The target is interleukin-1 receptor-associated kinase 4: GSSGSSGMNKPLTPSTYIRNLNVGILRKLSDFIDPQEGWKKLAVAIKKPSGDDRYNQFHIRRFEALLQTGKSPTCELLFDWGTTNCTVGDLVDLLVQIELFAPATLLLPDAVPQTVKSLPPSGPSSG

The starting antibody Fv, numbered sequentially along each chain: VH: QVQLQESGPGLVKPSQTLSLTCTVSAYSITTQGYWNWIRQHPGKGLEWIGYISPTGSTNYNPSLKSRVTISRDTSKNQFSLKLSSVTAADTAVYYCARLRRFGDKNSWGQGTTLTVSS VL: DIQMTQSPSSLSASVGDRVTITCRASQNVGTLLAWYQQKPGKVPKPLIYSASYLQSGVPSRFSGSGSGTDFTLTISSLQPEDVATYFCHQLYSYPNTFGAGTKLELK

In silico complex, binder last:
């Protein structure tokens, strides 16, 4: 299975690995999550099974520094977190938890209540 | 892999407050997933009582909201249910559960029977 | 609240029969519907998640289908150990709600 860049023809499932997301999907996620420090809310929400933060303040500062180079903190965060074999379901669960409904709907539209899907795809300002 | 176990008194008198605790192992309650209480009345279906989220936010069934408090003790990895002003109608098997919206990682405790005896 | 209407409320079938149980939501729940099997005195056991995906360890004779408001659990060839009550559970909105159950018995 090489390449499919078109998410339209291959629906994502909750069990799809984040590391297998194509670049088109990752770019759309970045458009939704990078603004207004959405990437930081996501990074803080990611925990190890122990309950400890996966990403400490030094990791977060490293991701933040990417903005100065034109790179996406969301893309780098998902690349790193994806090495743990986390799934689209894991990501959507966190996105709903931190009230980033637009990217959650992008990934698994059936996972987001209909009443929240019509909200603007703005940053996470208030959740 | 995550395991949940309910504990509580088994018998409560009418008008008192029932208090149940769920001890969670192998997985911290501050991680992903929502920590729920669900009950099943004798010979009837299942009723969702409420949850506490990984961040500590709560949400309760409107039918019970005035009587329900769900809380947690993250140092003991426990979450608890208090249901005030109980009546015989509150007699049920009470389950704690980790529920995830997709259903693929849902885990239930073994259940504990609570009887309200007048 | 989203009401889940399950039918039939009970049924009897013979070993080897194909069994179909339905669940109807009063509102669109997408595919956020789970099926559970509950034997007397036991906790509900997850069977199907997201309408159509088998939980790990569940025999392949179980399948689920549907989206939106109409959902079906099918047992392709009933076995004696499948005697139980089956529940659907919508996870789309709060309060999460369950069907009233379908009690399945052997003839």
């Amino acid at each position: 299975g090489s390449s499919g860049s078109s998410g339209m023809n291959k629906p994502l499932t909750p069990s799809t690995y984040i590391r297998n997301l194509n670049v088109g999907i990752l770019r759309k996620l970045s458009d939704f999550i990078d603004p207004q420090e959405g990437w930081k809310k996501l990074a803080v929400a990611i925990k190890k099974p122990s309950g400890d933060d996966r990403y400490n303040q030094f990791h977060i500062r490293r991701f933040e520094a990417l903005l100065q180079t034109g790179k996406s903190p969301t893309c780098e965060l998902l690349f790193d977190w994806g090495t743990t074999n986390c799934t689209v379901g894991d990501l959507v669960d966190l996105l709903v938890q931190i009230e980033l409904f637009a990217p959650a709907t992008l990934l698994l539209p059936d996972a987001v209540p209909q009443t929240v899907k019509s909200l603007p795809p703005s940053g996470p300002s208030s959740g | 892999q995550v395991q949940l176990q309910e504990s509580g008194p088994g018998l409560v008198k009418p008008s008192q407050t029932l208090s149940l605790t769920c001890t969670v192992s192998a997985y911290s309650i501050t991680t992903q997933g929502y920590w729920n209480w669900i009950r099943q009345h004798p010979g009837k279906g299942l009723e969702w009582i409420g949850y506490i989220s990984p961040t500590g936010s709560t949400n309760y069934n409107p039918s019970l909201k005035s009587r329900v408090t769900i809380s947690r003790d993250t140092s003991k990895n426990q979450f608890s249910l208090k249901l005030s002003s109980v009546t015989a109608a509150d007699t049920a098997v009470y389950y704690c559960a980790r529920l995830r919206r997709f259903g693929d990682k849902n885990s239930w405790g073994q259940g504990t029977t609570l009887t309200v005896s007048s | 609240d989203i009401q889940m209407t399950q039918s039939p409320s009970s049924l009897s079938a013979s070993v080897g029969d194909r069994v179909t149980i339905t669940c109807r939501a009063s509102q669109n729940v997408g595919t956020l519907l789970a099926w559970y099997q509950q034997k007397p005195g036991k906790v509900p056991k997850p069977l199907i998640y997201s309408a159509s995906y088998l939980q790990s360890g569940v025999p392949s004779r179980f399948s689920g289908s549907g989206s939106g408001t109409d959902f079906t659990l099918t047992i392709s060839s009933l076995q004696p150990e499948d005697v139980a009550t089956y529940f659907c559970h919508q996870l789309y909105s709060y309060p999460n709600t369950f069907g009233a159950g379908t009690k399945l018995e052997l003839k």

The structures and effects described here come from a computational model and remain unverified predictions.

The first design combines heavy-chain K105H with light-chain G30A/Y53L. Lys105 forms a salt bridge with the target's Asp90, Gly30 grazes its Asp110, and Tyr53 rests on its Thr13. Should these mutations be adopted, the target is predicted to be held about equally tightly, so the starting antibody remains the parent, the design to beat. His105 makes no steady contact, Ala30 packs against Asp110, and Leu53 still covers Thr13. With other contacts shifting too, gains and losses may cancel.

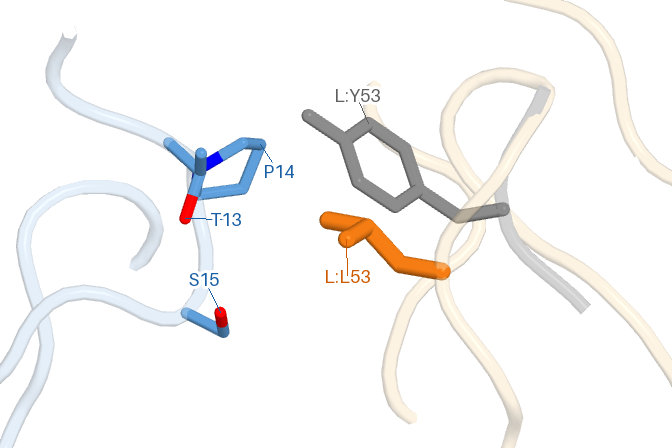
Light-chain Y53L beside target Thr13, Pro14 and Ser15, with the old side chain gray, the new one orange and the target blue. Throughout, dashed lines are the polar contacts of just the one model drawn; a bond that most other predictions lack is treated as absent in the text.

Next come heavy-chain R100L and light-chain L32K/Y53G. Arg100 pairs with target Asp90 and lies against Gly89 and Asp93, Leu32 touches target Asp110 and Ala111, and Tyr53 covers Thr13. With these mutations, predicted affinity falls sharply. The model cannot place the antibody reliably, so any explanation is inference, but leucine cannot replace arginine's charge beside two aspartates.

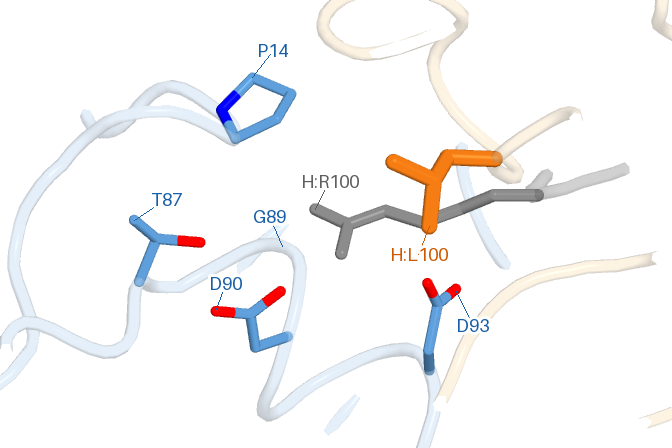
Heavy-chain R100L near target Gly89, Asp90 and Asp93.

Heavy-chain T30S/R100Y replaces the same salt-bridging arginine, along with a threonine that only brushes target Lys47 and Gly51. Of the two, parent and variant, the better predicted binder is by far the parent. No convincing complex emerges. Since Thr30 is peripheral, the lost charge is the likelier cause.

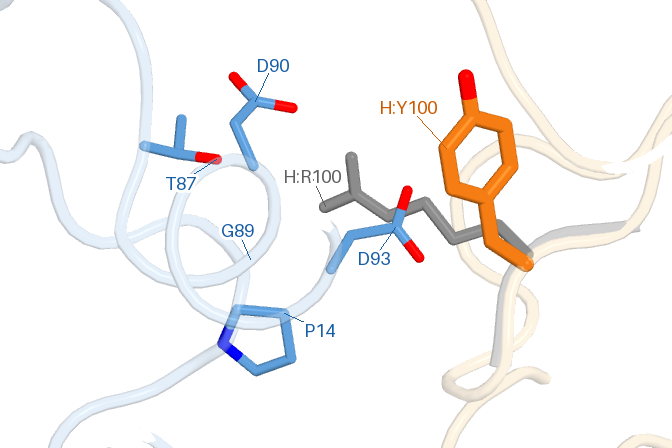
Heavy-chain R100Y, overlaid on the parent's pose, near target Gly89, Asp90 and Asp93.

Heavy-chain T31N/T55S is paired with light-chain L32E. Thr31 sits against target Pro49, Thr55 skims target Gln97, and Leu32 lies on Asp110 and Ala111. Should this set be adopted, the target is expected to be held much more weakly. The binding mode becomes uncertain, perhaps because Glu32 would bring negative charge up to Asp110.

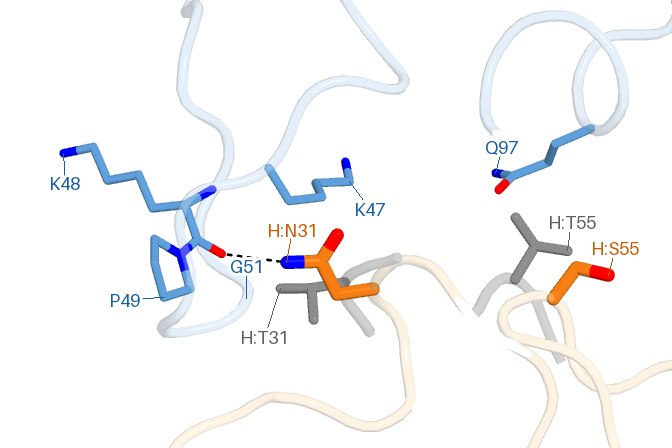
Heavy-chain T31N/T55S with target Lys47, Pro49 and Gln97.

Another design joins heavy-chain R101I/D104H to light-chain T31K. Arg101 hydrogen-bonds to the backbone of target Ala111 and leans on Pro113, Asp104 just reaches target Pro14, and light-chain Thr31 hydrogen-bonds to Asp110. Computed affinity drops steeply, and no dependable pose is found. Isoleucine cannot reproduce the arginine's hydrogen bond, though either accompanying mutation could contribute.

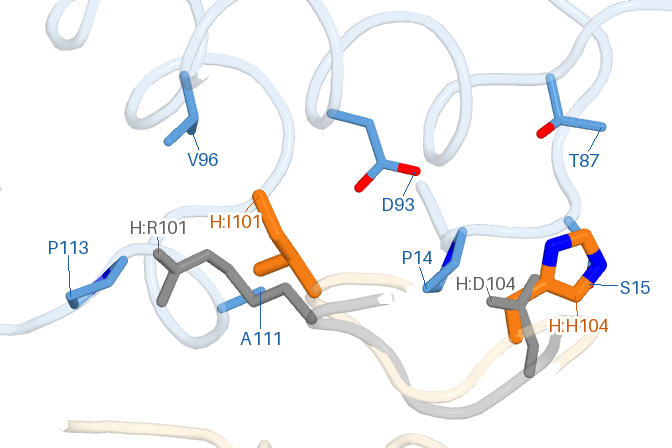
Heavy-chain R101I/D104H near target Pro14, Ala111 and Pro113.

Heavy-chain R100H/D104M alters the partner of target Asp90 and the faint contact with Pro14. The parent is predicted to be much the better binder. The variant has no well-defined pose. Histidine, shorter than arginine and mostly neutral, is probably a poor match for this acidic patch.

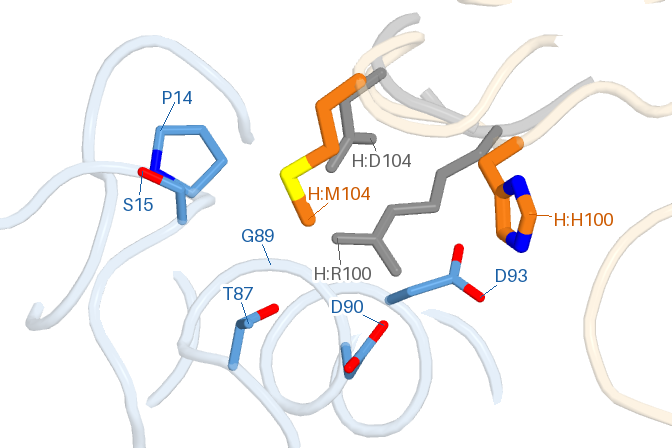
Heavy-chain R100H/D104M near target Pro14, Asp90 and Asp93.

In heavy-chain T30H/Y34F/K105Y, the outgoing Thr30 and Tyr34 lightly touch target Lys47/Gly51 and Gln97, respectively, while Lys105 pairs with Asp90. Should these go in, the modelled hold on the target is far weaker, with no trustworthy placement. The first design gives up the same salt bridge without a net penalty, so that loss alone hardly explains this one. Added bulk or the missing Tyr34 hydroxyl may matter.

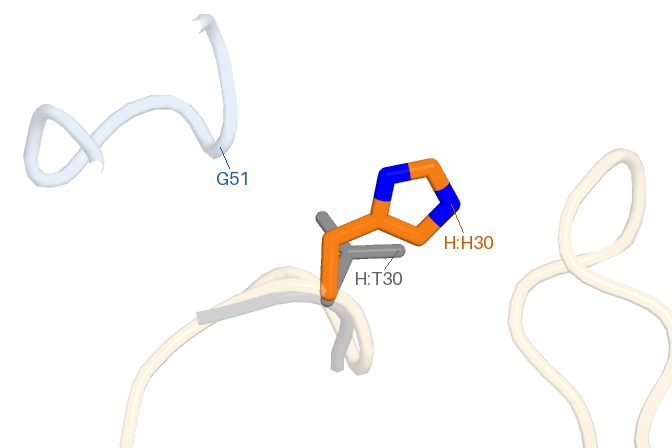
Heavy-chain T30H beside target Gly51.

Heavy-chain T31F/R100T/F102E changes the contacts with target Pro49 and Asp90, plus a phenylalanine nestled among target Pro14, Gly89, Val92, Leu108 and Ala111. With these mutations, predicted affinity falls a long way. The model settles on no complex. Besides losing Arg100, the design would put a carboxylate in nonpolar surroundings, which is usually costly.

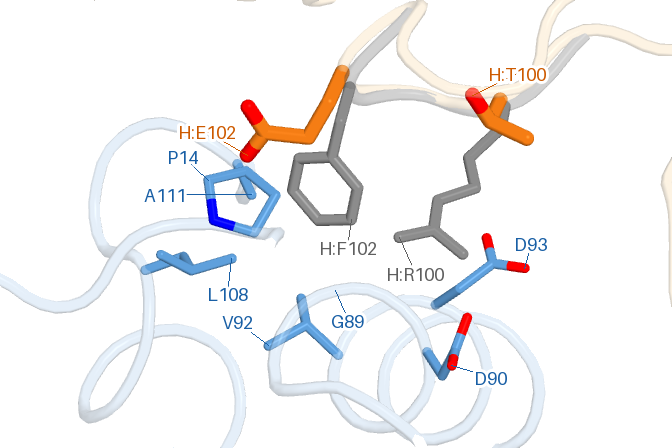
Heavy-chain F102E/R100T, overlaid on the parent's pose, near target Pro14, Asp90, Val92 and Leu108.

Heavy-chain S28N/R101N comes with light-chain Y92I. Ser28 makes a backbone hydrogen bond with target Pro49 and touches Ser50. Arg101 and Tyr92 both lie on target Pro113, bonding to the backbones of Ala111 and Gln114, respectively. Between parent and variant, the prediction strongly favors the parent. The variant cannot be positioned reliably, possibly because both replacements around Pro113 are too short to preserve those bonds.

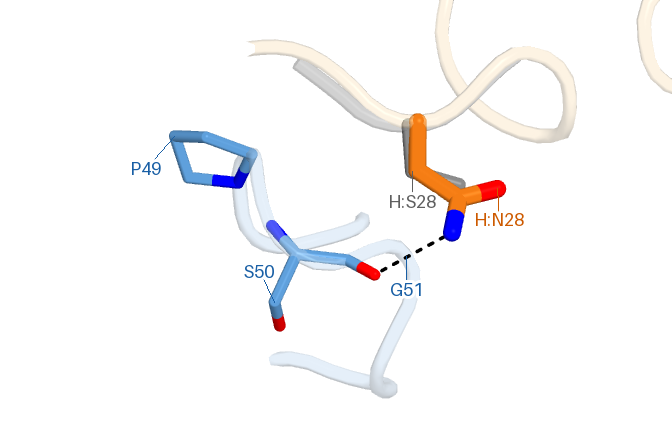
Heavy-chain S28N beside target Pro49, Ser50 and Gly51.

Heavy-chain R101L/D104H with light-chain T31S revisits the residues facing target Ala111, Pro14 and Asp110. Should it be adopted, the target is predicted to be bound far more weakly, again without a clear pose. Serine retains a hydroxyl, so suspicion falls more on the heavy-chain pair, which cannot be separated here.

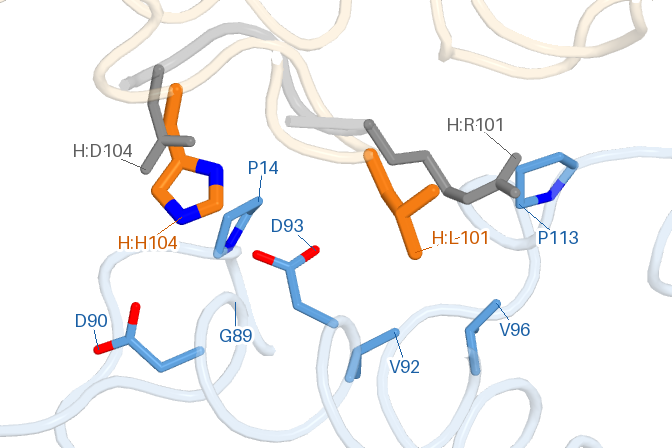
Heavy-chain R101L/D104H near target Pro14, Asp93, Val96 and Pro113.

Heavy-chain F102I and light-chain T31Q replace the ring in the target's nonpolar patch and the hydroxyl bonded to its Asp110. Expected affinity falls, though less steeply. The pose remains unresolved. Branched isoleucine may fit the patch poorly, or glutamine may overshoot Asp110.

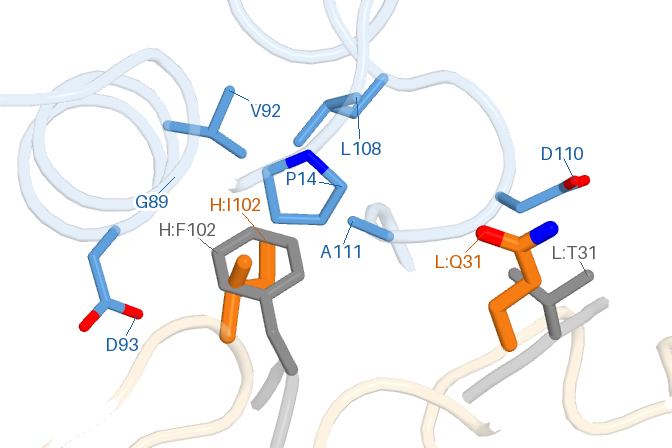
Heavy-chain F102I and light-chain T31Q near target Pro14, Val92, Leu108 and Asp110.

Heavy-chain T31D/Y34L/R100F alters the residues that touch target Pro49, graze Gln97 and pair with Asp90. The better predicted binder, by a wide margin, is the parent. No credible complex forms in the model, which again fits a need for positive charge at heavy-chain position 100.

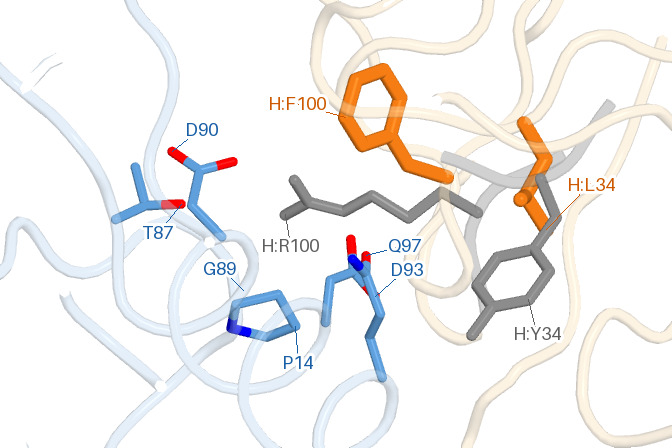
Heavy-chain R100F/Y34L near target Asp90, Asp93 and Gln97.

Heavy-chain F102A is combined with light-chain G30R/Y92V. Phe102 occupies the nonpolar patch, Gly30 scarcely meets target Asp110, and Tyr92 engages Pro113 and Gln114. Should these be adopted, the target is predicted to be held more tightly, and this design becomes the parent. Ala102 touches only Pro14, which heavy-chain Asp104 and light-chain Tyr49 now also pack against. Val92 rests on Gln114. Arg30 lies along Asp110 and Gln114 and hydrogen-bonds to the backbones of Asp110 and Val112, despite the like charge of target Lys117 nearby. Its reach may supply the gain, or the smaller alanine may let the loops settle closer.

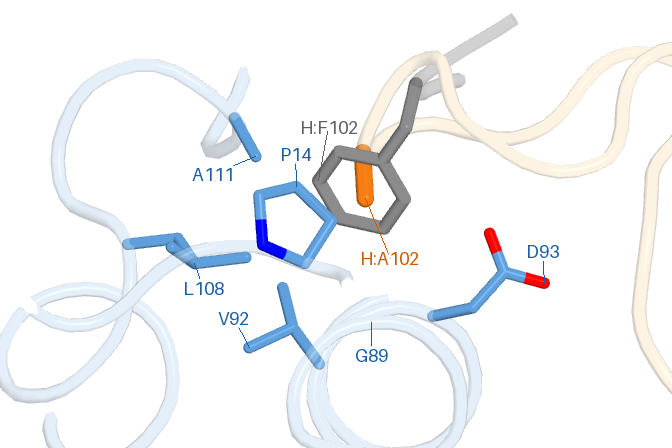
Heavy-chain F102A among target Pro14, Gly89, Val92, Leu108 and Ala111.

On this parent, heavy-chain A102V/D104H changes two residues touching target Pro14, and light-chain R30G removes the arginine lying along Asp110. With these mutations, computed affinity falls and the placement becomes doubtful. Losing the arginine's hydrogen bonds is a plausible cause, although valine, like isoleucine, may be awkward at heavy-chain position 102.

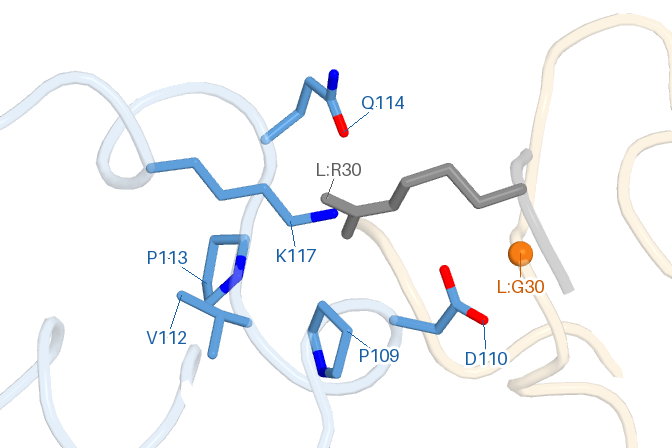
Light-chain R30G near target Asp110, Val112, Gln114 and Lys117.

Heavy-chain P54T then joins light-chain Y53L/V92Y. Pro54, Tyr53 and Val92 pack against target Gln97, Thr13 and Gln114, respectively. Of the two, the variant is the better predicted binder, and it becomes the parent. Thr54 hydrogen-bonds to Gln97, the restored Tyr92 does so to Gln114, and Leu53 keeps the Thr13 contact. Heavy-chain Thr31 gains bonds to the backbones of target Lys48 and Gly51, while light-chain Arg30 loses its bond to Asp110. Giving both glutamines polar partners probably helps, though no mutation is tested alone.

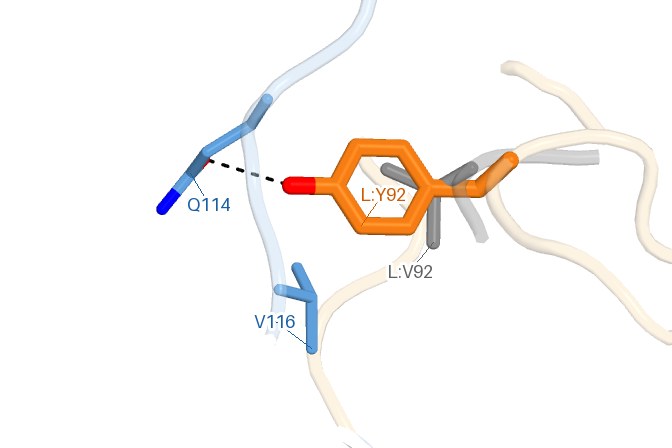
Light-chain V92Y beside target Gln114 and Val116.

Heavy-chain T31I/R100I is tried with light-chain L53R. Thr31 now touches target Lys47 and bonds to the backbones of Lys48, Pro49 and Gly51. Arg100 binds Asp90 and the Gly89 backbone, and Leu53 covers Thr13. Should this set be adopted, the modelled grip is far weaker, so the parent stays. No reliable pose appears, plausibly because neither isoleucine side chain can make polar bonds.

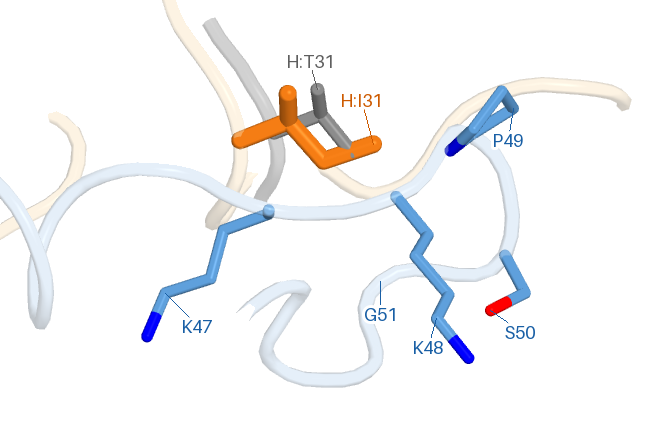
Heavy-chain T31I beside target Lys47, Lys48, Pro49 and Gly51.

Heavy-chain Q32M accompanies light-chain L91G. Gln32 packs against target Asp90 and Leu94 and hydrogen-bonds to Asp93 and the Asp90 backbone, while Leu91 has no steady target contact. With this pair, predicted affinity rises greatly, and both mutations are kept. Met32 lies across Asp90, Asp93 and Leu94, and Gly91 still makes no lasting contact. Heavy-chain Arg100 adds a salt bridge to Asp93 and Thr54 engages Gln97 more fully, though contacts with Ser50 and Gly51 fade. Methionine may suit Leu94 while freeing Asp93 for the arginine, and Gly91 could help indirectly by making room between the loops.

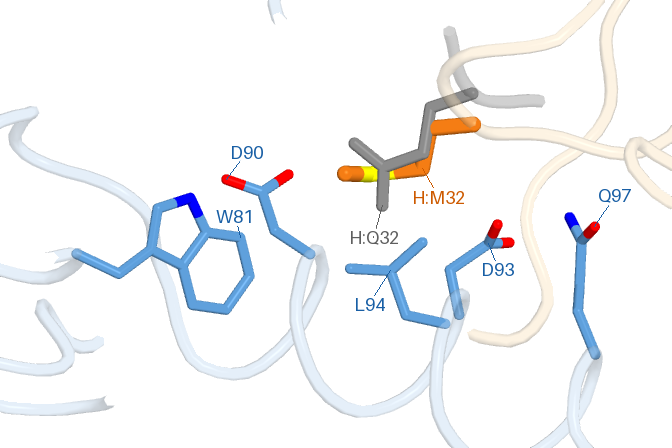
Heavy-chain Q32M among target Trp81, Asp90, Asp93, Leu94 and Gln97.

This is the best design overall, with a confidently modelled interface and far stronger predicted binding than the start. It carries heavy-chain Q32M/P54T/F102A and light-chain G30R/Y53L/L91G: VH: QVQLQESGPGLVKPSQTLSLTCTVSAYSITTMGYWNWIRQHPGKGLEWIGYISTTGSTNYNPSLKSRVTISRDTSKNQFSLKLSSVTAADTAVYYCARLRRAGDKNSWGQGTTLTVSS VL: DIQMTQSPSSLSASVGDRVTITCRASQNVRTLLAWYQQKPGKVPKPLIYSASLLQSGVPSRFSGSGSGTDFTLTISSLQPEDVATYFCHQGYSYPNTFGAGTKLELK

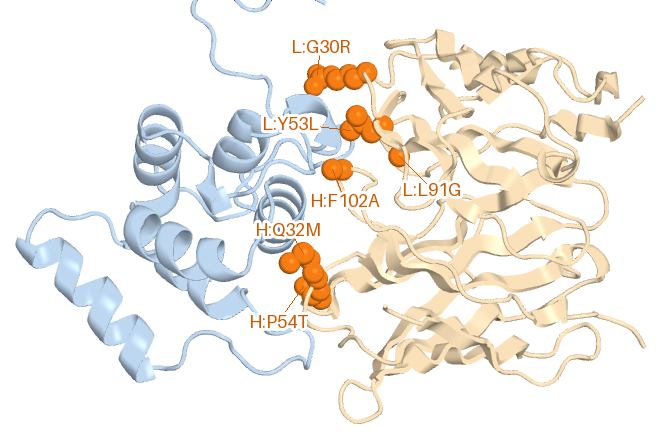
The final complex, with the target pale blue, the antibody pale orange and side chains that differ from the start as orange spheres.

The predictions favor a binder centered on the target's helix from Gly89 to Gln97. On the heavy chain, that means arginine at 100 for target Asp90 and Asp93, supported by Lys105, a flexible nonpolar residue at 32 against Leu94, and a small hydrogen-bonding residue at 54 for Gln97. To either side, heavy-chain Thr31 bonds to the target's Lys48 backbone and Arg101 reaches its Ala111 backbone. Alanine suffices at heavy-chain 102 beside Pro14.

On the light chain, the favored arrangement surrounds target Asp110 with Arg30, Thr31 and nonpolar Leu32, and offers Tyr92 to Gln114. Position 53 accepts leucine or tyrosine over Thr13, and position 91 can be glycine.

The predictions argue against replacing heavy-chain Arg100, Arg101, Asp104 or either chain's Thr31, putting charge at light-chain 32, and placing acidic or beta-branched residues at heavy-chain 102. Every design that does so is predicted to bind more weakly, but each carries several mutations, so the individual warnings remain inferences.